# Editing a minibinder against 2-isopropylmalate synthase

The target was 2-isopropylmalate synthase from Actinomycetota, possibly a single domain of it.

Target sequence: MSETLTLTLEPRGPAGAFVLSDEQVAAVGGGRKAFPVRVTVNGVTLPLRLARMGGENMIGLARAAREQAGVTIGAAYEVNIAAEDGFRAVEVPDDLAAALATDDKARTTFEAMAYSHRKEFVRWITEAKREATRTQRVAKTLEMLNSGEHR

Starting binder: MSAKERVSLAAKIFREALAKAAKKFGVNVKIEEKGESVVVTMSKGNRKYVVTLYANGAIKTSDGYYPPENYIDWEEYVEELADALIFYIEEIGQ

Structure prediction before any mutation:
Amino acid sequence: MSETLTLTLEPRGPAGAFVLSDEQVAAVGGGRKAFPVRVTVNGVTLPLRLARMGGENMIGLARAAREQAGVTIGAAYEVNIAAEDGFRAVEVPDDLAAALATDDKARTTFEAMAYSHRKEFVRWITEAKREATRTQRVAKTLEMLNSGEHR
Amino acid sequence: MSAKERVSLAAKIFREALAKAAKKFGVNVKIEEKGESVVVTMSKGNRKYVVTLYANGAIKTSDGYYPPENYIDWEEYVEELADALIFYIEEIGQ
């Protein structure tokens, strides 16, 4: 998803960051809280990260990124922010993907889940040594997603 | 989870999560467990940034303070902070 916002590049420690409200993060990430983003500002597209620290959502721009985009800490910009498809680089195994395709509630819950929790479900499934165990873990994963539980 | 267990887990996560960025950007990252807190010191030459995570979830930085956030999952909270620390490592390494 993509959002165009007017944001000030706020000073944060030694650098600058675009600070987003929880609603703005939800509009970009569909429930994810920390994830890679593509940020376009001054016609320059930067691969950055949306991160959360102490309840504050920020997209940090290190010096190289600030120089590349020609942006200055303290100034306001029109910024387009899109979730980076590298979120899909966490490979969902075919059997889990197929199961999620048949259960809209579980799929929506999984996609809204924080990266670390999605990664843990995938790790748990893929580390099963026996096919029967793996099949049971896929089924249990959907059960937990539908009940709102985490691995 | 006890405060000591939270600190130990957080330090483990930071050591694992920050190692690649520290190497890539040439930044010294020191992670110290100090009672009920974990102190992460990021430095290169005379550039330095320090972040302290307390077992209660509060965060102190070289230039700020974030009171405890209500969270459900400590590990997720620590991983979110680790992502922010990677950004500071990149900045320090510039």
């Amino acid at each position: 998803m993509s959002e165009t916002l007017t944001l000030t590049l706020e000073p944060r420690g030694p650098a600058g960051a675009f600070v987003l409200s929880d609603e703005q993060v939800a509009a970009v990430g569909g429930g994810r809280k920390a994830f890679p983003v593509r940020v376009t500002v001054n016609g320059v597209t930067l691969p950055l990260r949306l991160a959360r620290m102490g309840g504050e959502n920020m997209i940090g721009l290190a010096r190289a990124a600030r120089e590349q985009a020609g942006v200055t800490i303290g100034a306001a910009y029109e910024v387009n922010i899109a979730a980076e498809d590298g979120f899909r680089a966490v490979e969902v195994p075919d059997d889990l993907a197929a199961a999620l395709a048949t259960d809209d509630k579980a799929r929506t819950t999984f996609e809204a889940m924080a990266y670390s929790h999605r990664k843990e479900f995938v790790r748990w499934i893929t580390e099963a040594k026996r096919e029967a165990t793996r099949t049971q873990r896929v089924a249990k994963t959907l059960e937990m997603l539908n009940s709102g539980e985490h691995r | 989870m006890s405060a000591k267990e939270r600190v130990s887990l957080a330090a483990k996560i930071f050591r694992e999560a920050l190692a690649k960025a520290a190497k890539k950007f040439g930044v010294n990252v020191k992670i110290e467990e100090k009672g009920e807190s974990v102190v992460v010191t990021m430095s290169k030459g005379n550039r330095k940034y320090v972040v302290t995570l307390y077992a209660n979830g509060a965060i102190k930085t070289s230039d700020g303070y974030y009171p405890p956030e209500n969270y459900i999952d400590w590990e997720e909270y620590v991983e979110e902070l680790a992502d922010a620390l990677i950004f500071y490592i990149e900045e320090i390494g510039q």

All structures and binding effects here are model predictions, and experiments might show something different.

## Round 1: p.Phe87His

Against the target, p.Phe87His made for a much worse predicted binder. Phe87, on the binder's second helix, had rested against target Ala15, Gly60, Leu61 and Ala62. Histidine kept only Gly60 of these and hydrogen-bonded to the backbone of target Arg49. A polar ring probably suited this largely nonpolar patch poorly, and the starting design remained the incumbent.

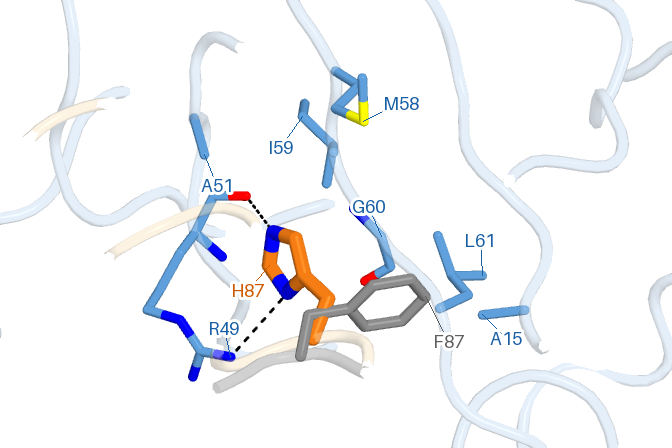
Close-up of p.Phe87His, with the old side chain gray, the new one orange and target residues, including Ala15, Arg49, Gly60 and Leu61, blue. Dashes in these pictures mark polar contacts in a single prediction; some don't hold up in repeat predictions, and the text doesn't count them.

## Round 2: p.Tyr88Phe

The edit p.Tyr88Phe was predicted to stabilize the complex and was carried forward. On the second helix, both rings lay against target Pro14 and Met53. Shedding a hydroxyl may have suited these nonpolar neighbors, though the unchanged contacts did not establish a cause.

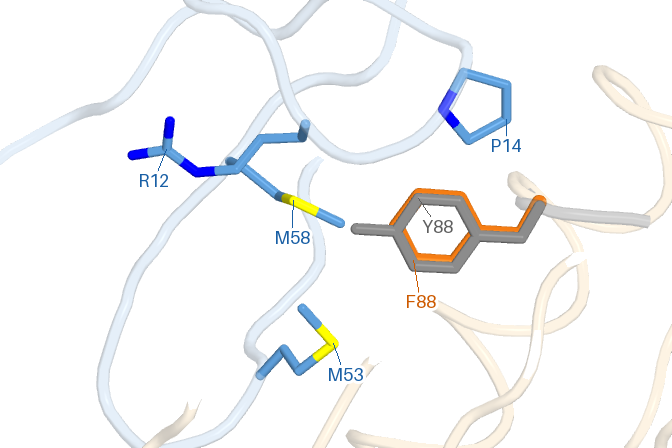
Close-up of p.Tyr88Phe with target Arg12, Pro14, Met53 and Met58.

## Round 3: p.Arg47His + p.Tyr77Asp

The modeled complex suggested that p.Arg47His + p.Tyr77Asp greatly loosened binding versus the incumbent. Histidine removed a like-charge approach between the binder's third strand and target Arg63. On the second helix, aspartate traded tyrosine's contact with target Gly54 for a salt bridge to Lys33. Despite these attractive charge changes, binder Glu80 and Ala84 lost target Arg52 and Met53, respectively. Lost packing may have dominated, but neither edit was isolated.

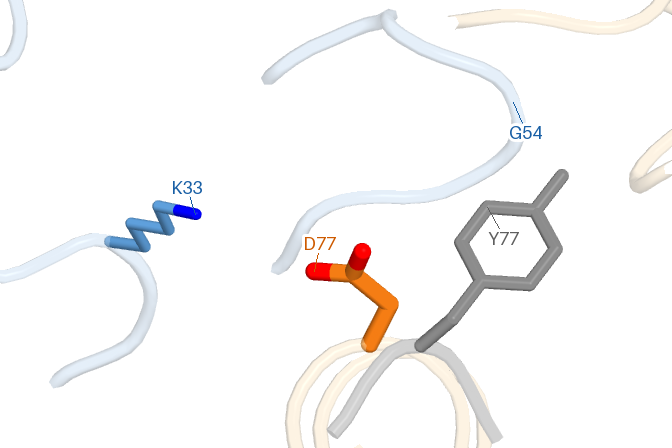
Close-up of p.Tyr77Asp with target Lys33 and Gly54.

## Round 4: p.Phe87His

Tried on the Phe88 incumbent, p.Phe87His again made for a much worse predicted binder. This time histidine stayed against target Ala15, Gly60 and Leu61 but lost Ala62, while binder Asp83 lost its salt bridge to target Arg49. Similar outcomes from different contacts suggested that histidine itself was a poor fit.

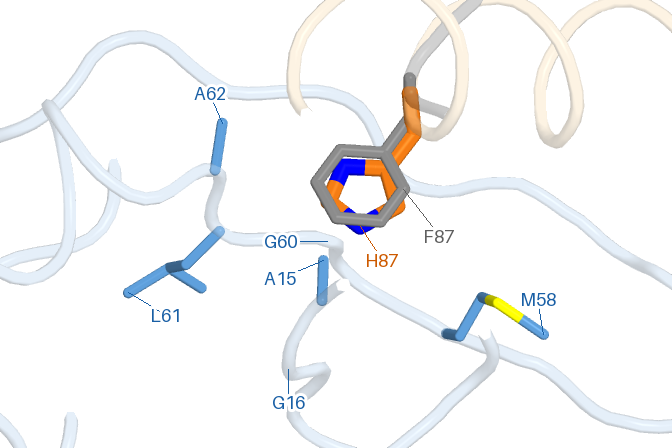
Close-up of p.Phe87His with target Ala15, Gly60, Leu61 and Ala62.

## Round 5: p.Ala17Arg + p.Asp73Asn

With p.Ala17Arg + p.Asp73Asn, the predicted stability of the complex was essentially unchanged, so the incumbent stayed. Position 17, on the binder's first helix, had no lasting target contact with either residue. The loop residue Asp73 had hydrogen-bonded to target His117, whereas asparagine did not, suggesting that this bond was dispensable.

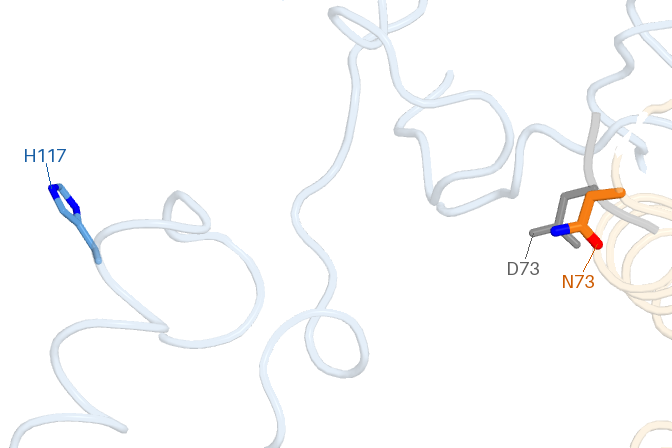
Close-up of p.Asp73Asn with target His117.

## Round 6: p.Ala17Ser

Modeling suggested that p.Ala17Ser did not appreciably change binding, and it was not kept. Neither alanine nor serine engaged the target consistently, so the added hydroxyl apparently had little to offer.

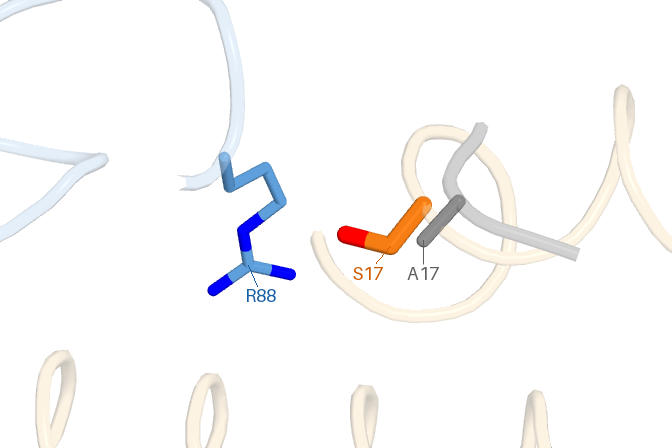
Close-up of p.Ala17Ser with target Arg88.

## Round 7: p.Phe87Met + p.Gln94Lys

The pair p.Phe87Met + p.Gln94Lys made for a much worse predicted binder. Flexible methionine reached target Met58 and Gly60 but gave up Ala15, Leu61 and Ala62. At the binder's C-terminus, Gln94 had hydrogen-bonded to target Arg63 and Ala64, whereas lysine only grazed Ala62. The Asp83 bridge to target Arg49 also disappeared. New salt bridges elsewhere apparently did not compensate, and either edit could have been responsible.

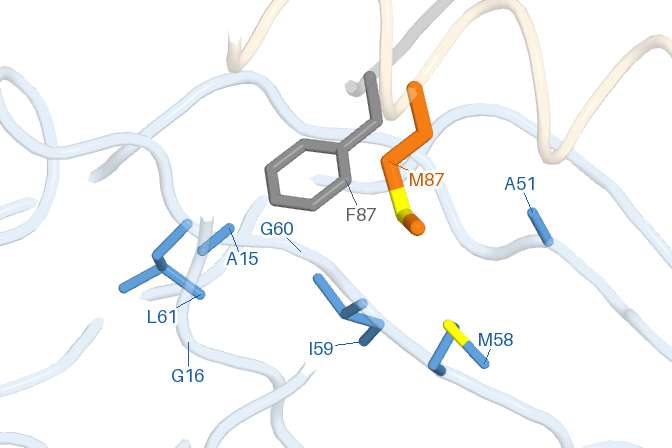
Close-up of p.Phe87Met with target Ala15, Met58, Gly60 and Leu61.

## Round 8: p.Tyr66Glu

The edit p.Tyr66Glu was predicted to destabilize the complex severely. Tyr66, on the binder's fifth strand, had lain against target Met53, Gly54 and Glu56. Glutamate lost that packing and put a negative charge near Glu56, making repulsion a likely contributor.

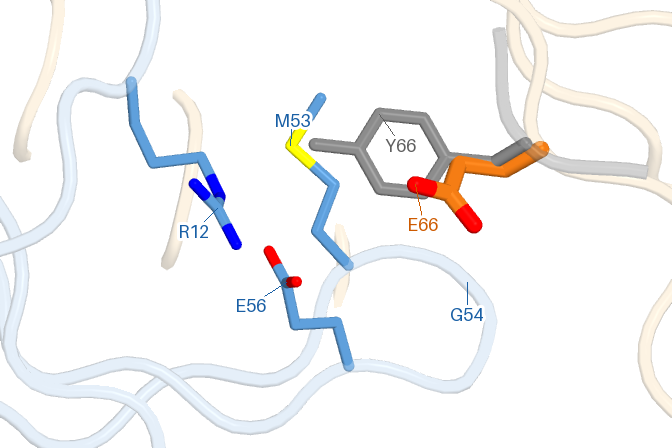
Close-up of p.Tyr66Glu with target Arg12, Met53, Gly54 and Glu56.

## Round 9: p.Asp63Glu + p.Phe87Pro

The modeled complex suggested that p.Asp63Glu + p.Phe87Pro tightened binding, and the pair joined Phe88 in the new incumbent. The loop residue Asp63 gave up its hydrogen bond to the backbone of target Gly13, and proline retained only target Gly60. Elsewhere, binder Val51 gained target Met53, Glu79 hydrogen-bonded to target Ser116, and Glu80 moved from target Arg52 to Lys33.

Proline can bend a helix, so the binder may have settled differently. The local losses did not explain the gain, and neither edit could be credited alone.

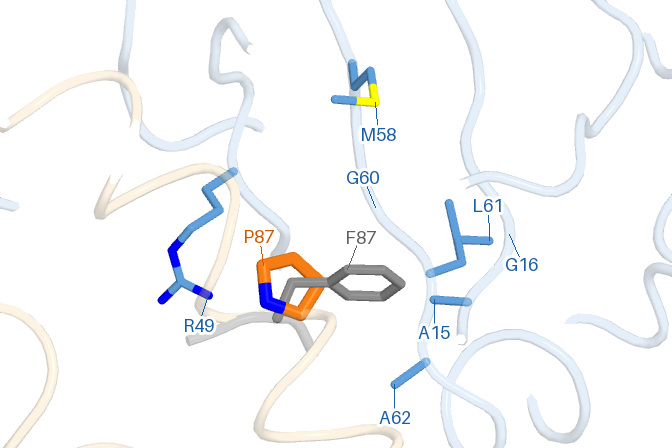
Close-up of p.Phe87Pro with target Ala15, Gly60, Leu61 and Ala62.

## Round 10: p.Ile59Val + p.Glu79Arg

Against the target, p.Ile59Val + p.Glu79Arg made for a worse predicted binder. Position 59, on the fourth strand, only brushed target Met53 before and after. Glu79, on the second helix, had touched target Ala114 and hydrogen-bonded to Ser116, whereas arginine found no lasting partner. Binder Val51 and Ala84 also lost target Met53. Either loss could have mattered, and the edits were not separated.

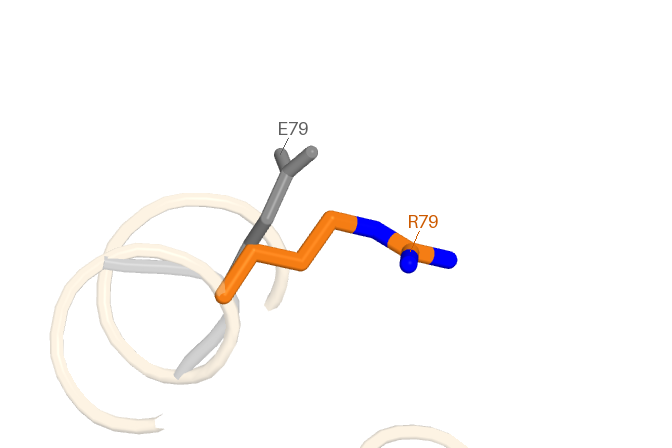
Close-up of p.Glu79Arg, with the old binder laid onto the new pose and no target residue near enough to draw.

## Round 11: p.Val51Ala + p.Glu91Ile

Together, p.Val51Ala + p.Glu91Ile were predicted to destabilize the complex severely, and no reliable binding arrangement emerged. Val51, on the third strand, had touched target Met53. Glu91, late in the second helix, had nestled against target Pro14, Ala15 and Ala62, hydrogen-bonded to the Arg63 backbone and formed a salt bridge with Arg66. Isoleucine's side chain can make neither polar interaction, a plausible cause, although shrinking Val51 may have contributed.

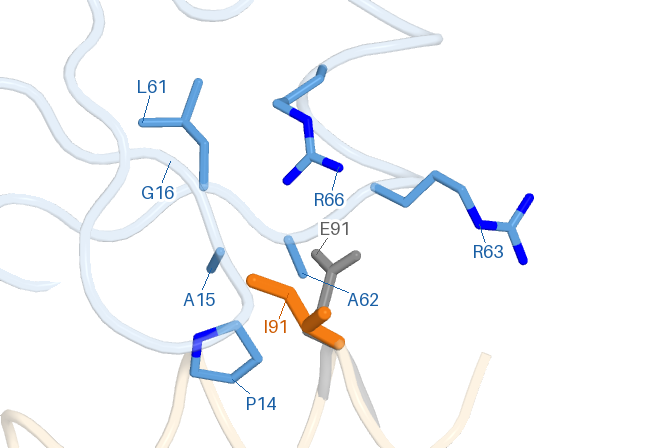
Close-up of p.Glu91Ile, laid onto the incumbent's pose, with target Pro14, Ala15, Ala62, Arg63 and Arg66.

## Round 12: p.Glu80Met

Modeling suggested that p.Glu80Met tightened binding, and it was carried forward. Glu80, on the second helix, had touched target Lys33 and Ala34 without forming a salt bridge. Methionine kept both and added Arg52. Lysine and arginine have long hydrocarbon stems, which probably suited a flexible nonpolar partner here.

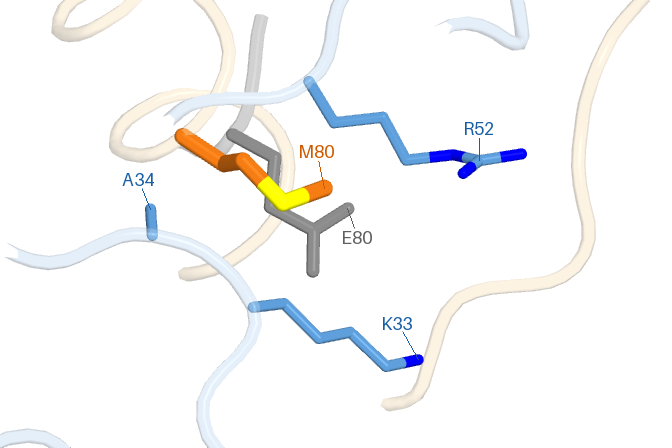
Close-up of p.Glu80Met with target Lys33, Ala34 and Arg52.

## Round 13: p.Glu69Leu

The edit p.Glu69Leu made for a worse predicted binder. From a binder loop, Glu69 had formed a salt bridge with target Arg52 and a hydrogen bond to the Gly55 backbone. Leucine merely leaned on Gly54, and binder Ala84 lost target Met53. Unlike Glu80, this glutamate apparently put its charge to use.

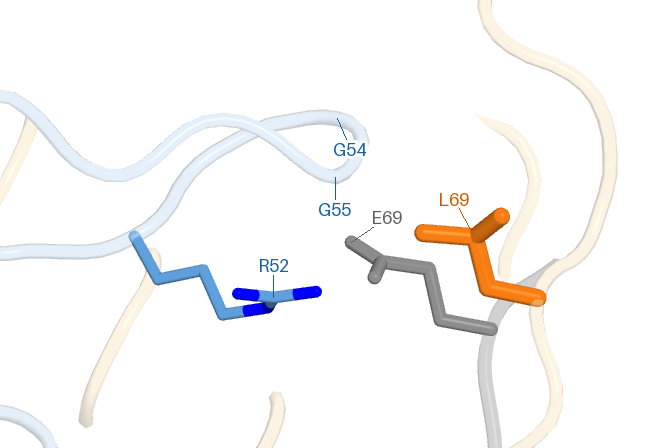
Close-up of p.Glu69Leu with target Arg52, Gly54 and Gly55.

## Round 14: p.Leu85Phe

With p.Leu85Phe, the predicted stability of the complex stayed about the same, and the incumbent stood. The larger side chain on the second helix met target Met53 more fully, but binder Phe88 lost target Arg12 and Ala15. Gain and loss may have canceled.

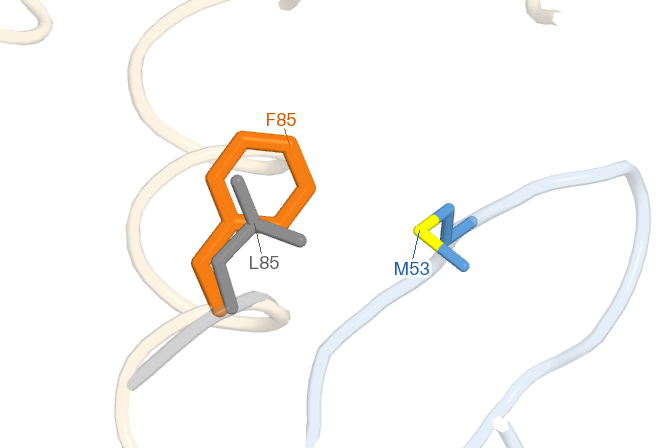
Close-up of p.Leu85Phe with target Met53.

## Round 15: p.Glu69Leu + p.Phe88Asn

The models suggested that p.Glu69Leu + p.Phe88Asn greatly loosened binding, leaving no trustworthy placement on the target. Leucine again removed the Glu69 carboxylate, while small, polar asparagine replaced a ring that had covered target Arg12 through Ala15, plus Met53. Since p.Glu69Leu alone had cost less, losing the ring probably deepened the damage.

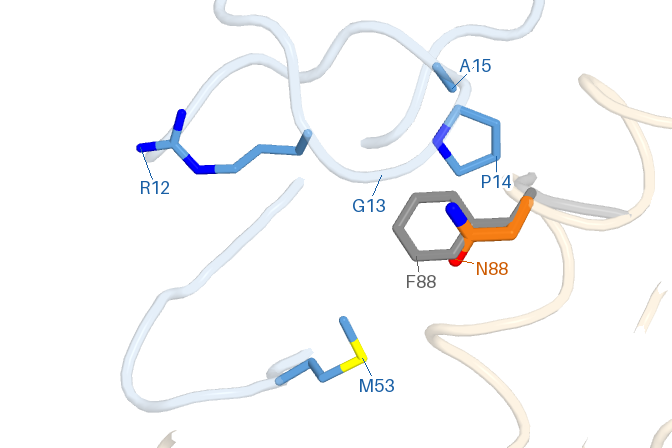
Close-up of p.Phe88Asn, laid onto the incumbent's pose, with target Arg12, Gly13, Pro14, Ala15 and Met53.

## Round 16: p.Ile86Ala + p.Phe88Tyr

Against the target, p.Ile86Ala + p.Phe88Tyr made for an essentially unchanged predicted binder and was not kept. Alanine gave up a glancing contact between the second helix and target Arg49, while tyrosine preserved all of Phe88's partners. Phenylalanine's earlier advantage may therefore have depended on context, or been masked by the second edit.

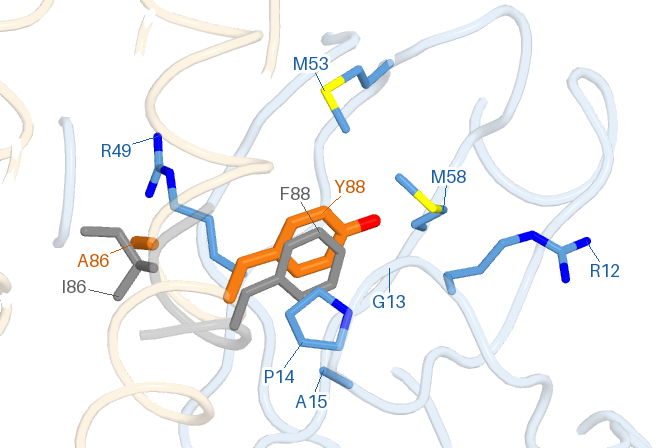
Close-up of p.Ile86Ala + p.Phe88Tyr with target Arg12, Pro14, Ala15, Arg49 and Met53.

## Round 17: p.Tyr66Arg

The edit p.Tyr66Arg left the predicted stability of the complex about the same, so the incumbent stayed. Arginine kept tyrosine's contact with target Gly54, hydrogen-bonded to its backbone and formed a salt bridge with Glu56. Exposed polar interactions compete with water, which may explain why they brought no clear gain.

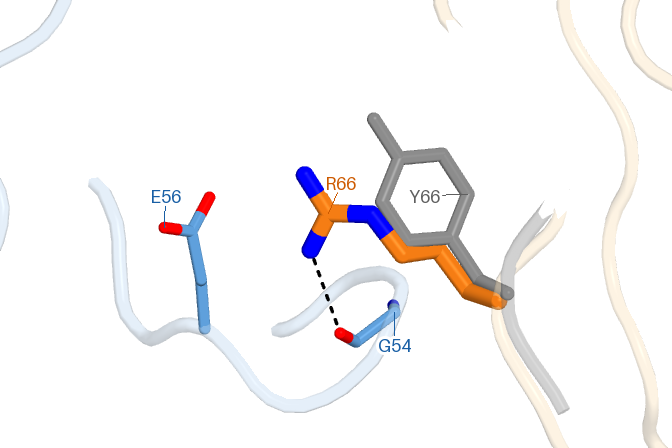
Close-up of p.Tyr66Arg with target Gly54 and Glu56.

## The resulting design

The best design came from round 12 and carried p.Asp63Glu + p.Glu80Met + p.Phe87Pro + p.Tyr88Phe. It was predicted to bind far better than the starting design, with a confidently modeled interface.

Final binder: MSAKERVSLAAKIFREALAKAAKKFGVNVKIEEKGESVVVTMSKGNRKYVVTLYANGAIKTSEGYYPPENYIDWEEYVEMLADALIPFIEEIGQ

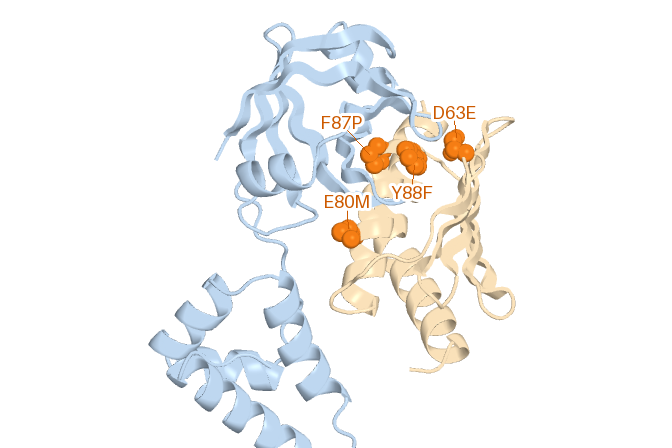
The whole final complex, with the target pale blue, the binder pale orange and side chains that differ from the start as orange spheres.

## What this target wants from a binder

The binder's second helix carried most of the modeled interface. The predictions favored an aromatic ring at binder position 88, against target Pro14 and Met53, with Leu81 and Ala84 also meeting Met53. At position 80, they favored methionine over glutamate against target Lys33, Ala34 and Arg52. Proline at 87 was favored in combination with Glu63, so a large side chain was not essential there.

They also favored keeping glutamates with defined partners: binder Glu69 at target Arg52 and Gly55 and, on evidence from paired edits only, Glu91 at target Arg63 and Arg66, and Glu79 near target Tyr115 and Ser116. Binder position 66 accepted tyrosine or arginine, and position 17 appeared to matter little.

The predictions argued against histidine at 87, a negative charge at 66 beside target Glu56, leucine at 69 and, probably, a small polar residue at 88. Added salt bridges did not by themselves ensure better predicted binding, so each was best weighed against the contacts lost around it.